Interviewer: The target is an Arm DNA-binding domain-containing protein from Mucilaginibacter: MIEKSFGYFFFLKQTKNKCDDVRFIYLKITVNGKSNEISTKRKCEPSKWDARSGRVNGSNVATKELNRFLNVFAMQVYQAKRWLMENKKEVSAQALKEVMTGNYGKPRIIS

The starting nanobody, numbered sequentially along its chain, is: QVQLQESGGGLVQAGGSLRLSCAASERILRLMNIGWFRQGPGKEREFAAAISAVDGSTYYADSVKGRFTISRDNDKNTVYLQMNSLKPDDTAVYYCAAMFLLNSDKIREEENYFYWGQGTQVTVSS

Predicted structure:
Amino acid sequence: MIEKSFGYFFFLKQTKNKCDDVRFIYLKITVNGKSNEISTKRKCEPSKWDARSGRVNGSNVATKELNRFLNVFAMQVYQAKRWLMENKKEVSAQALKEVMTGNYGKPRIIS
Amino acid sequence: QVQLQESGGGLVQAGGSLRLSCAASERILRLMNIGWFRQGPGKEREFAAAISAVDGSTYYADSVKGRFTISRDNDKNTVYLQMNSLKPDDTAVYYCAAMFLLNSDKIREEENYFYWGQGTQVTVSS
Repeated sequence: MIEKSFGYFFFLKQTKNKCDDVRFIYLKITVNGKSNEISTKRKCEPSKWDARSGRVNGSNVATKELNRFLNVFAMQVYQAKRWLMENKKEVSAQALKEVMTGNYGKPRIIS
Repeated sequence: QVQLQESGGGLVQAGGSLRLSCAASERILRLMNIGWFRQGPGKEREFAAAISAVDGSTYYADSVKGRFTISRDNDKNTVYLQMNSLKPDDTAVYYCAAMFLLNSDKIREEENYFYWGQGTQVTVSS
């Protein structure tokens, strides 16, 4: 039985047109060397971000709630992976993103 | 697989109260948005209520707002739907379902729920 590689981490995405002190938090998912990214739709000041842990430094209520959200968000990756496996579907970074964002199995429609 | 099981349904007189429970075989319900949907006789299934896994925000269909209350007990890995002031129009099979966090802007839409229970019958007599 061959174990497939699987990993993820949170990071702050570079912003192009903002002169601001906050950036969006993204999750990068890698499966067998191929990656995809999912926006958490949450923001963090770079000065508060601990890149090693993928979490926000601090102890105030807002920080604790954001880190709790990130913990739950990360657990959603494992649940999406389990859903794909239980339904005998291929596990890929793209499929995980589609499951987590509610777009799995939906045709791309560009009108 | 995650198994969702509804309970607490039954027959009740109009104006009465009933509490539905949705339990899971695994502790993942606290990680997912949970919704209740219902299907009345001859009708399409419709959204009734939902609770967010992250902040506990609650959402209700207009037809049940003020009468139904959704809550979560993380220690028991169970979600409850308290139904007060029941009307005959509330007669339906009630389903609990679970969805992933990123779809919270679509929490009312059943096509975004990936896990479903078998349903429990609620009958409100006049």

Designer: All structures and changes in binding here are computer predictions, not laboratory measurements.

Interviewer: What happens with Asn112Ser/Phe114Glu, both in the nanobody's CDR3?

Designer: Asn112 grazes the target's Gly102 and Lys106, while Phe114 packs on its Trp83 and Val99. The pair is expected to hurt, and no reliable pose emerges. A carboxylate probably suits that hydrophobic patch poorly, though the edits aren't tested separately.

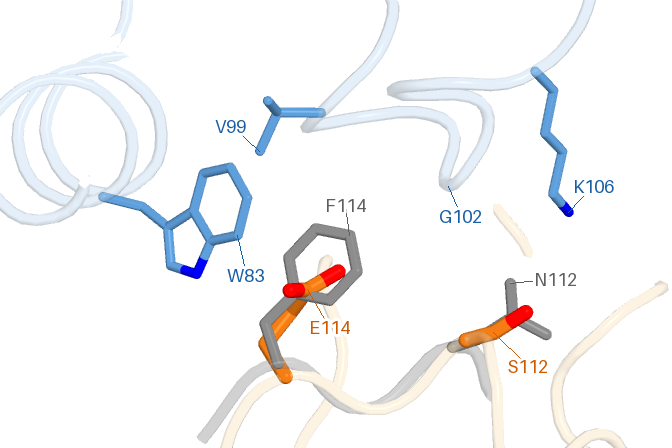
Asn112Ser/Phe114Glu near target Trp83, Val99, Gly102 and Lys106, with old side chains gray, new ones orange and target residues blue. These views use one predicted model apiece and draw its polar contacts as dashes; the description keeps to bonds found in a majority of the models.

Interviewer: And Asn112Asp/Tyr115Arg, in the same loop?

Designer: Asn112 again has only glancing contacts, but Tyr115 hydrogen-bonds to the target's Gln79 and rests on its Trp83. Predicted affinity falls. The new placement is too uncertain to read, but losing a ring that both packs and hydrogen-bonds could be costly.

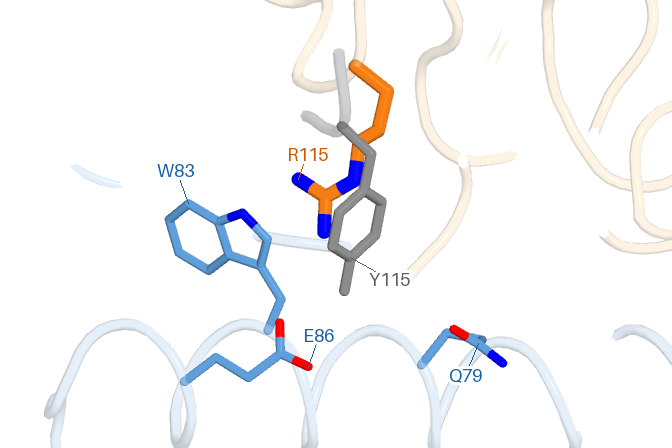
Tyr115Arg beside target Gln79, Trp83 and Glu86.

Interviewer: What about Leu101Val/Tyr115His?

Designer: This replaces the same tyrosine, along with CDR3's Leu101, which packs on the target's Gln76 and bonds to it through the backbone. The candidate is predicted to bind more weakly, with no dependable pose. Both replacements are smaller and may fall short of the target.

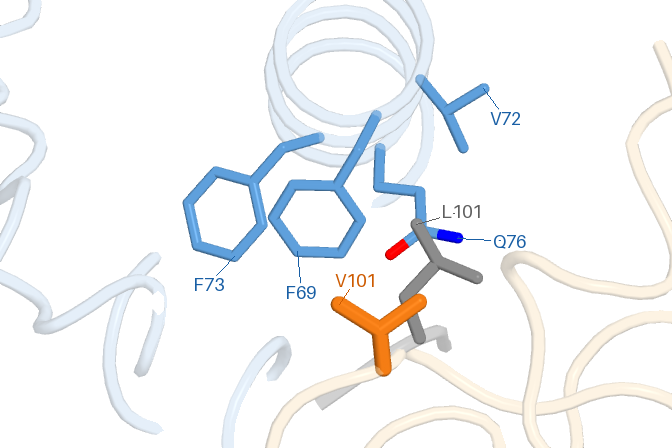
Leu101Val among target Phe69, Val72, Phe73 and Gln76.

Interviewer: How does Met32Ile/Asp55Ser fare?

Designer: Met32 in CDR1 brushes the target's Gln76 and Gln79, and Asp55 in CDR2 has no lasting contact. The modelled interaction gets weaker, and the nanobody's position becomes uncertain. Such sparse contacts don't explain the loss.

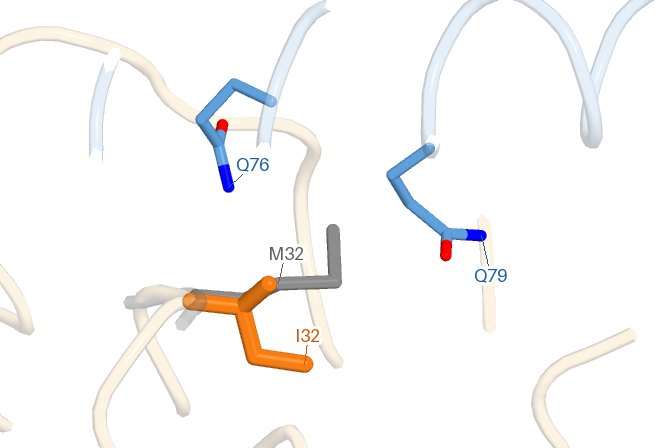
Met32Ile laid onto the baseline's pose, near target Gln76 and Gln79.

Interviewer: What does Phe100Leu do alone?

Designer: Phe100 in CDR3 nestles among the target's Gln76, Gln79, Ala80, Val99 and Met100. The edit is predicted to diminish binding, leaving no trustworthy pose. Leucine is still hydrophobic, so the site probably needs the size or flat shape of the ring.

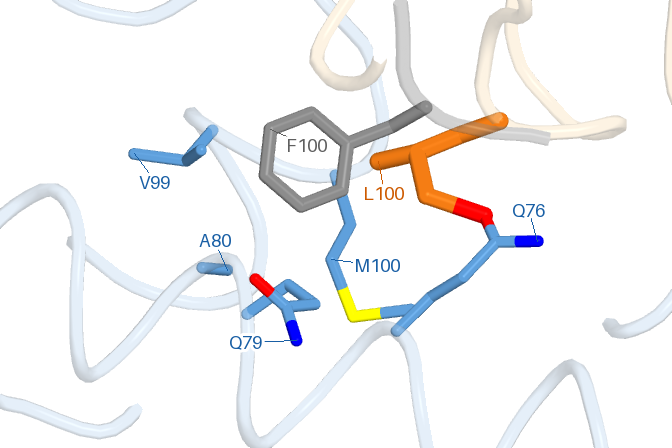
Phe100Leu among target Gln76, Gln79, Ala80, Val99 and Met100.

Interviewer: And Leu31Val/Leu102Val?

Designer: Leu31 in CDR1 packs on the target's Val72 and Met75, with a backbone hydrogen bond to its Gln76. Leu102 in CDR3 lies against the target's Phe73, Met100 and Thr101. This candidate is predicted to bind more tightly and becomes the baseline.

Val31 keeps those contacts and adds packing on Gln76. Val102 trades Met100 for the target's Ile38 and gains a backbone bond to its Lys41, which also forms a salt bridge with the nanobody's Asp105. The bridge from nanobody Glu26 to target Arg82 disappears. Shorter side chains may let CDR3 settle closer to Lys41, but neither edit can be credited alone.

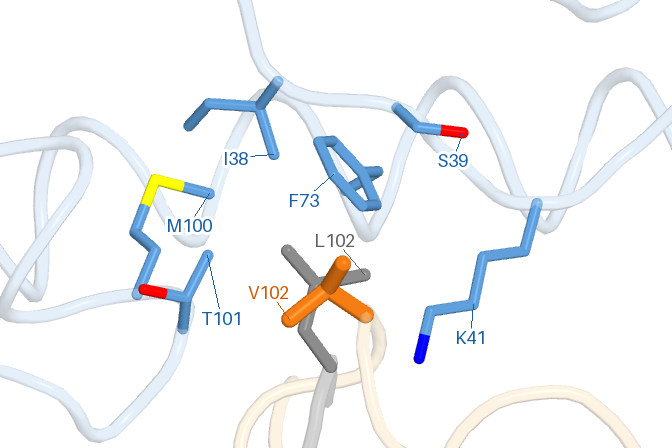
Leu102Val near target Ile38, Lys41, Phe73, Met100 and Thr101.

Interviewer: From that baseline, what about Met32Thr/Phe100Ser?

Designer: Met32 only skims the target's Gln76 and Gln79, while Phe100 fills the site beside its Val99 and Met100. Predicted affinity falls sharply, and no convincing pose remains. Small, polar serine would presumably leave the ring's space empty, though threonine may contribute too.

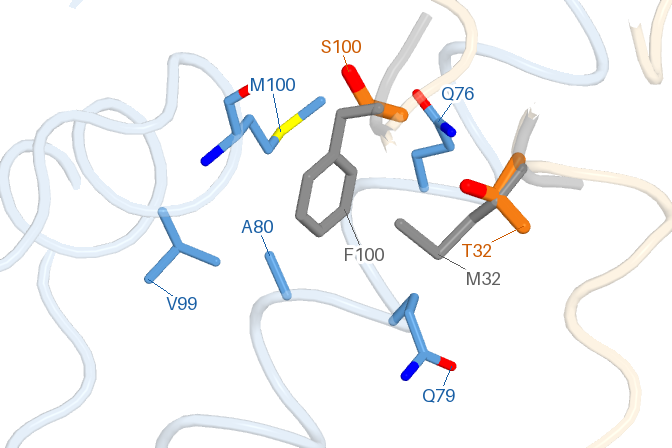
Met32Thr/Phe100Ser laid onto the baseline's pose, near target Gln76, Gln79, Val99 and Met100.

Interviewer: And Phe100Pro/Asp105Leu?

Designer: That replaces the same ring and the CDR3 aspartate paired with the target's Lys41. The modelled interaction gets much weaker, without a credible pose. Proline constrains the backbone and leucine cannot form a salt bridge, so either could be responsible.

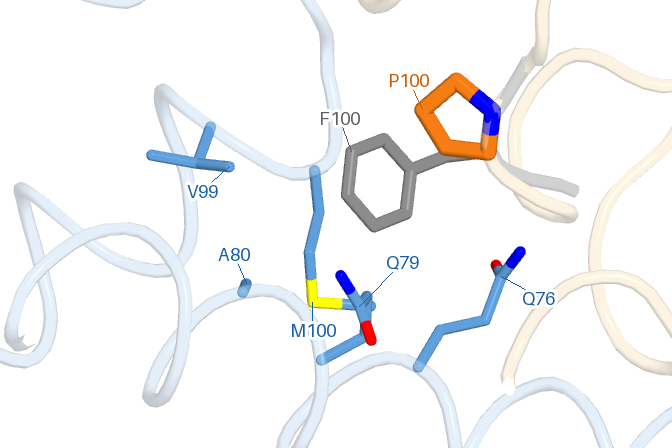
Phe100Pro laid onto the baseline's pose, among target Gln76, Gln79, Ala80, Val99 and Met100.

Interviewer: What comes of Met32His/Asn103Trp?

Designer: Met32 has its light contacts with the two target glutamines. The nanobody's Asn103, in CDR3, hydrogen-bonds to the target's Lys41 and Thr101 backbone. Together the edits are expected to hurt. The pose shifts, with His32 packing on Gln79 and Trp103 on the target's Lys41, Phe73 and Thr101. The added bulk may be a poor trade for the hydrogen bonds.

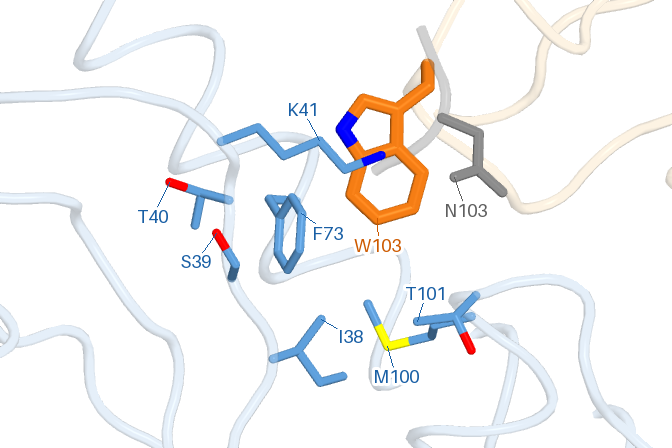
Asn103Trp near target Lys41, Phe73 and Thr101.

Interviewer: How about Val102Thr/Tyr115Lys?

Designer: Val102 packs on the target's Ile38, Phe73 and Thr101 and makes a backbone bond to its Lys41. Tyr115 engages the target's Gln79 and Trp83. Weaker binding is predicted. Thr102 keeps Lys41 and Phe73 and bonds to the target's Met100 backbone, but gives up the other packing. Lys115 loses Gln79 and merely brushes the target's Trp83 and Glu86. Both positions seem to lose useful hydrophobic contact.

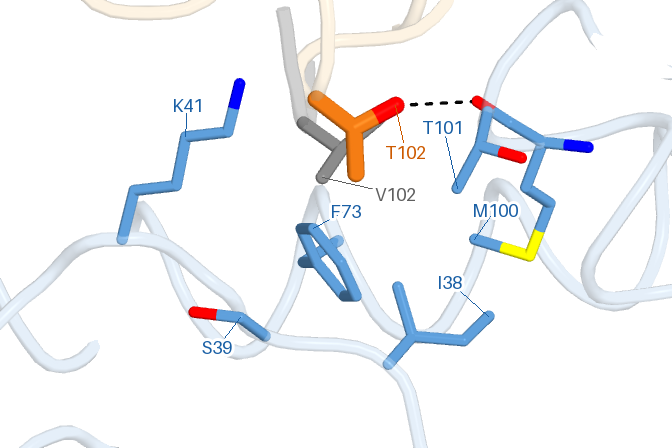
Val102Thr near target Ile38, Lys41, Phe73, Met100 and Thr101.

Interviewer: What happens with Leu101Ile/Asn112Lys?

Designer: In this baseline, Leu101 packs on the target's Phe69, Val72, Phe73 and Gln76, with its backbone bonded to Gln76. Asn112 has no steady partner. The pair is predicted to boost binding, and both edits carry forward.

Ile101 keeps all but the Phe73 contact. Lys112 hydrogen-bonds to the target's Thr101 backbone and Asn103, despite lying near the target's positive Lys106. The Glu26 bridge to target Arg82 returns, though it also does so in the last two candidates. Lysine's longer reach is a plausible benefit, but its effect can't be separated from isoleucine's.

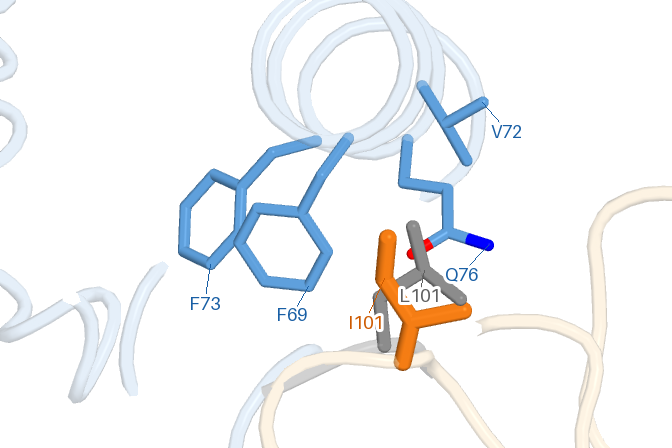
Leu101Ile among target Phe69, Val72, Phe73 and Gln76.

Interviewer: And Val54Leu, in CDR2?

Designer: Val54 rests on the target's Phe69. Predicted affinity is essentially unchanged, so the baseline stays. Leucine packs on the same ring, and its extra carbon apparently adds nothing useful.

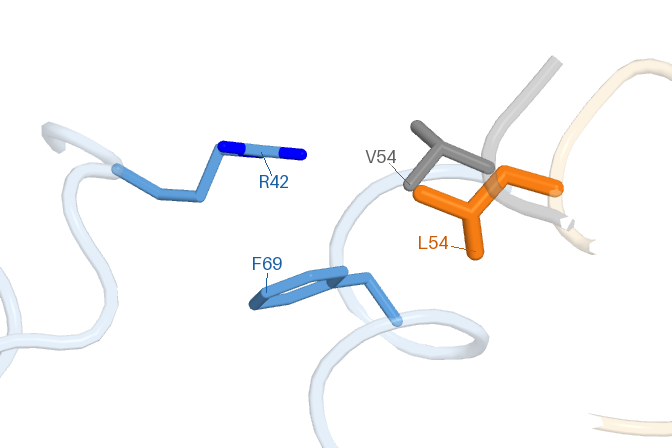
Val54Leu near target Arg42 and Phe69.

Interviewer: What does Phe114His do?

Designer: Phe114 covers the target's Trp83 and Val99. The edit is expected to hurt badly. Histidine still touches both and even hydrogen-bonds to Trp83, so the contacts alone don't explain the drop. The patch likely prefers a nonpolar ring, since burying a polar one means stripping away its water.

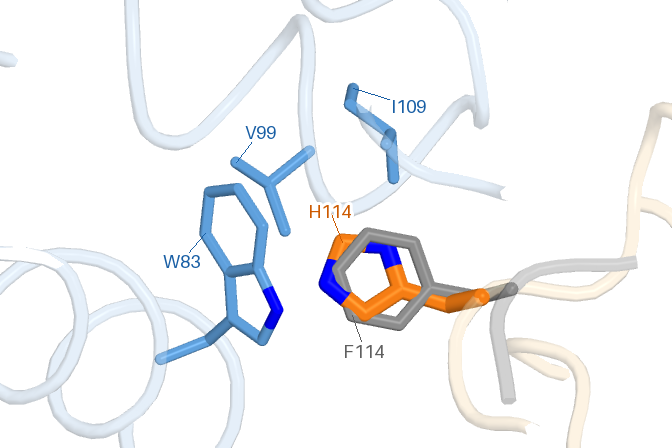
Phe114His near target Trp83, Val99 and Ile109.

Interviewer: And Phe100Asn?

Designer: Here Phe100 packs on the target's Gln76, Gln79, Val99 and Met100. The modelled interaction weakens. Asparagine still packs on Gln76 and Met100 and hydrogen-bonds to the backbone of Val99 and Met100. Those bonds apparently cannot replace the ring's broad contact.

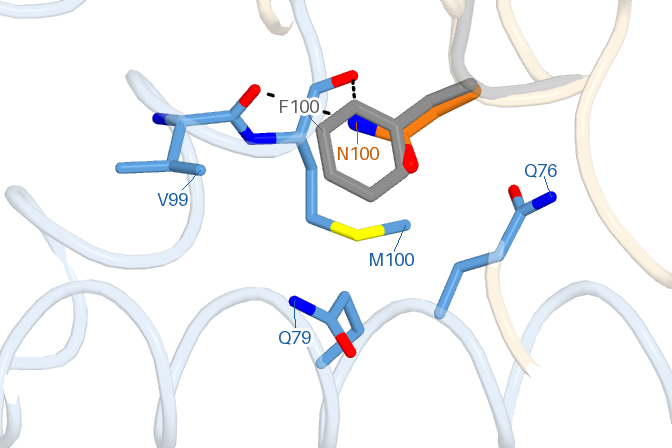
Phe100Asn among target Gln76, Gln79, Val99 and Met100.

Interviewer: What about Ala53Glu/Phe100Ser?

Designer: Ala53 in CDR2 makes a backbone hydrogen bond to the target's Arg68, and Phe100 sits as before. Predicted affinity drops. In a shifted pose, Glu53 just grazes the target's Val72, and Ser100 its Phe73, Gln76 and Met100. The nanobody's Ile101 also loses its bond to Gln76. This fits the ring acting as an anchor, although glutamate's share is unknown.

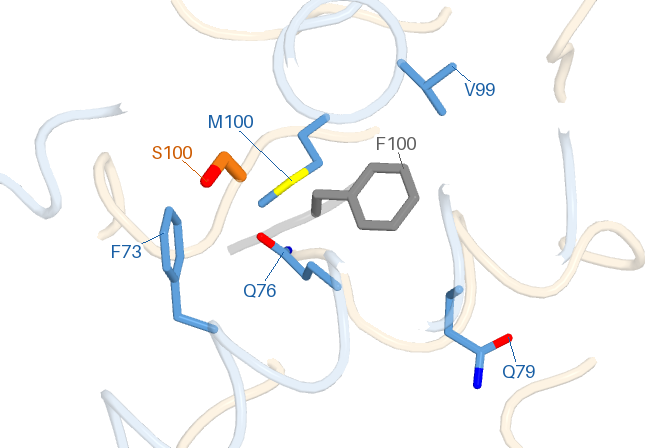
Phe100Ser near target Phe73, Gln76, Gln79, Val99 and Met100.

Interviewer: How does Lys106Leu fare, in the nanobody's CDR3?

Designer: That lysine has no consistent target contact in the current baseline. The edit is expected to help, and it is kept. Leu106 lightly touches the target's Lys41, and the nanobody's Asn103 regains its hydrogen bond to that residue. Removing a positive charge may make Lys41 easier to approach, as leucine's own contact seems too slight to explain the gain.

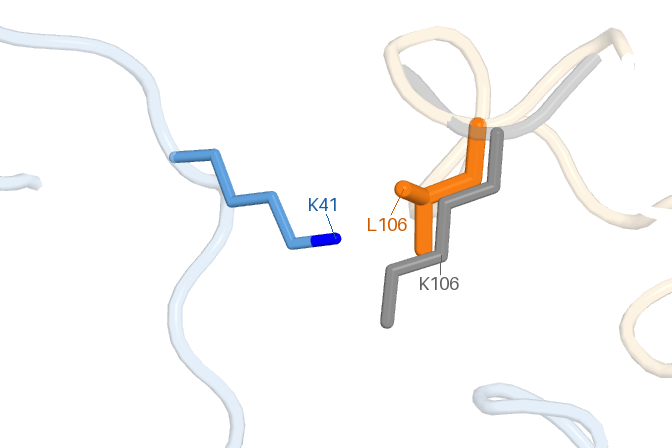
Lys106Leu near target Lys41.

Interviewer: And Val54Leu/Phe114His on that baseline?

Designer: Val54 packs on the target's Phe69 and makes a backbone bond to its Arg68, while Phe114 lies on its Trp83 and Val99. The candidate is predicted to bind far more weakly. Both new residues keep the packing, but the Arg68 bond goes, as does the one from nanobody Asn103 to target Lys41. Given the earlier single edits, histidine is the likely cause.

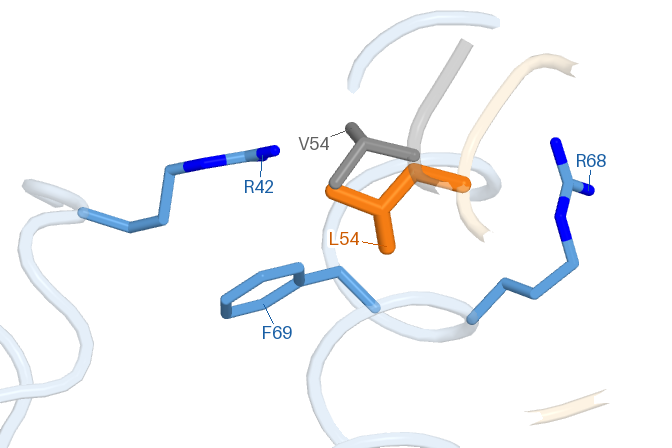
Val54Leu near target Arg42, Arg68 and Phe69.

Interviewer: Which design comes out best overall?

Designer: The one carrying Leu31Val/Leu101Ile/Leu102Val/Lys106Leu/Asn112Lys. It is predicted to bind far more tightly than the start, with a confidently modelled interface. Its sequence is: QVQLQESGGGLVQAGGSLRLSCAASERILRVMNIGWFRQGPGKEREFAAAISAVDGSTYYADSVKGRFTISRDNDKNTVYLQMNSLKPDDTAVYYCAAMFIVNSDLIREEEKYFYWGQGTQVTVSS

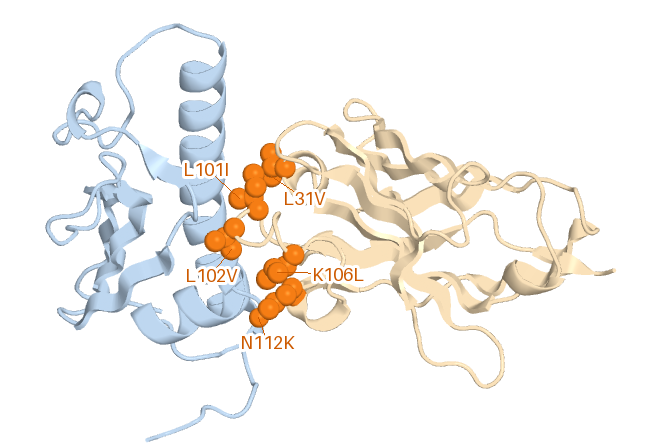
The whole final complex, with the target pale blue, the nanobody pale orange and side chains that differ from the start as orange spheres.

Interviewer: So what does this target want from a binder?

Designer: The predictions favor an aromatic core supplied by CDR3. That means Phe100 among the target's Gln76, Gln79, Val99 and Met100, Phe114 on its Trp83 and Val99, and Tyr115 engaging its Gln79 and Trp83. The evidence for Tyr115 is less direct, since it only changes in pairs.

Around that core, they favor branched hydrophobic side chains. The nanobody's Val31 meets target Val72 and Met75, its Ile101 lies along target Phe69, Val72 and Phe73, and its Val102 meets target Phe73 and Thr101. Position 54 takes valine or leucine about equally.

Polar contacts complete the modelled interface. The nanobody's Asn103 and Asp105 hold target Lys41, with leucine preferred to lysine at nanobody position 106. Its Lys112 reaches target Asn103, and its Glu26 pairs with target Arg82.

The predictions argue against shrinking the aromatic residues or making them more polar, even when that adds a hydrogen bond. They also suggest caution with bulk at nanobody position 103 and positive charge near the target's Lys41.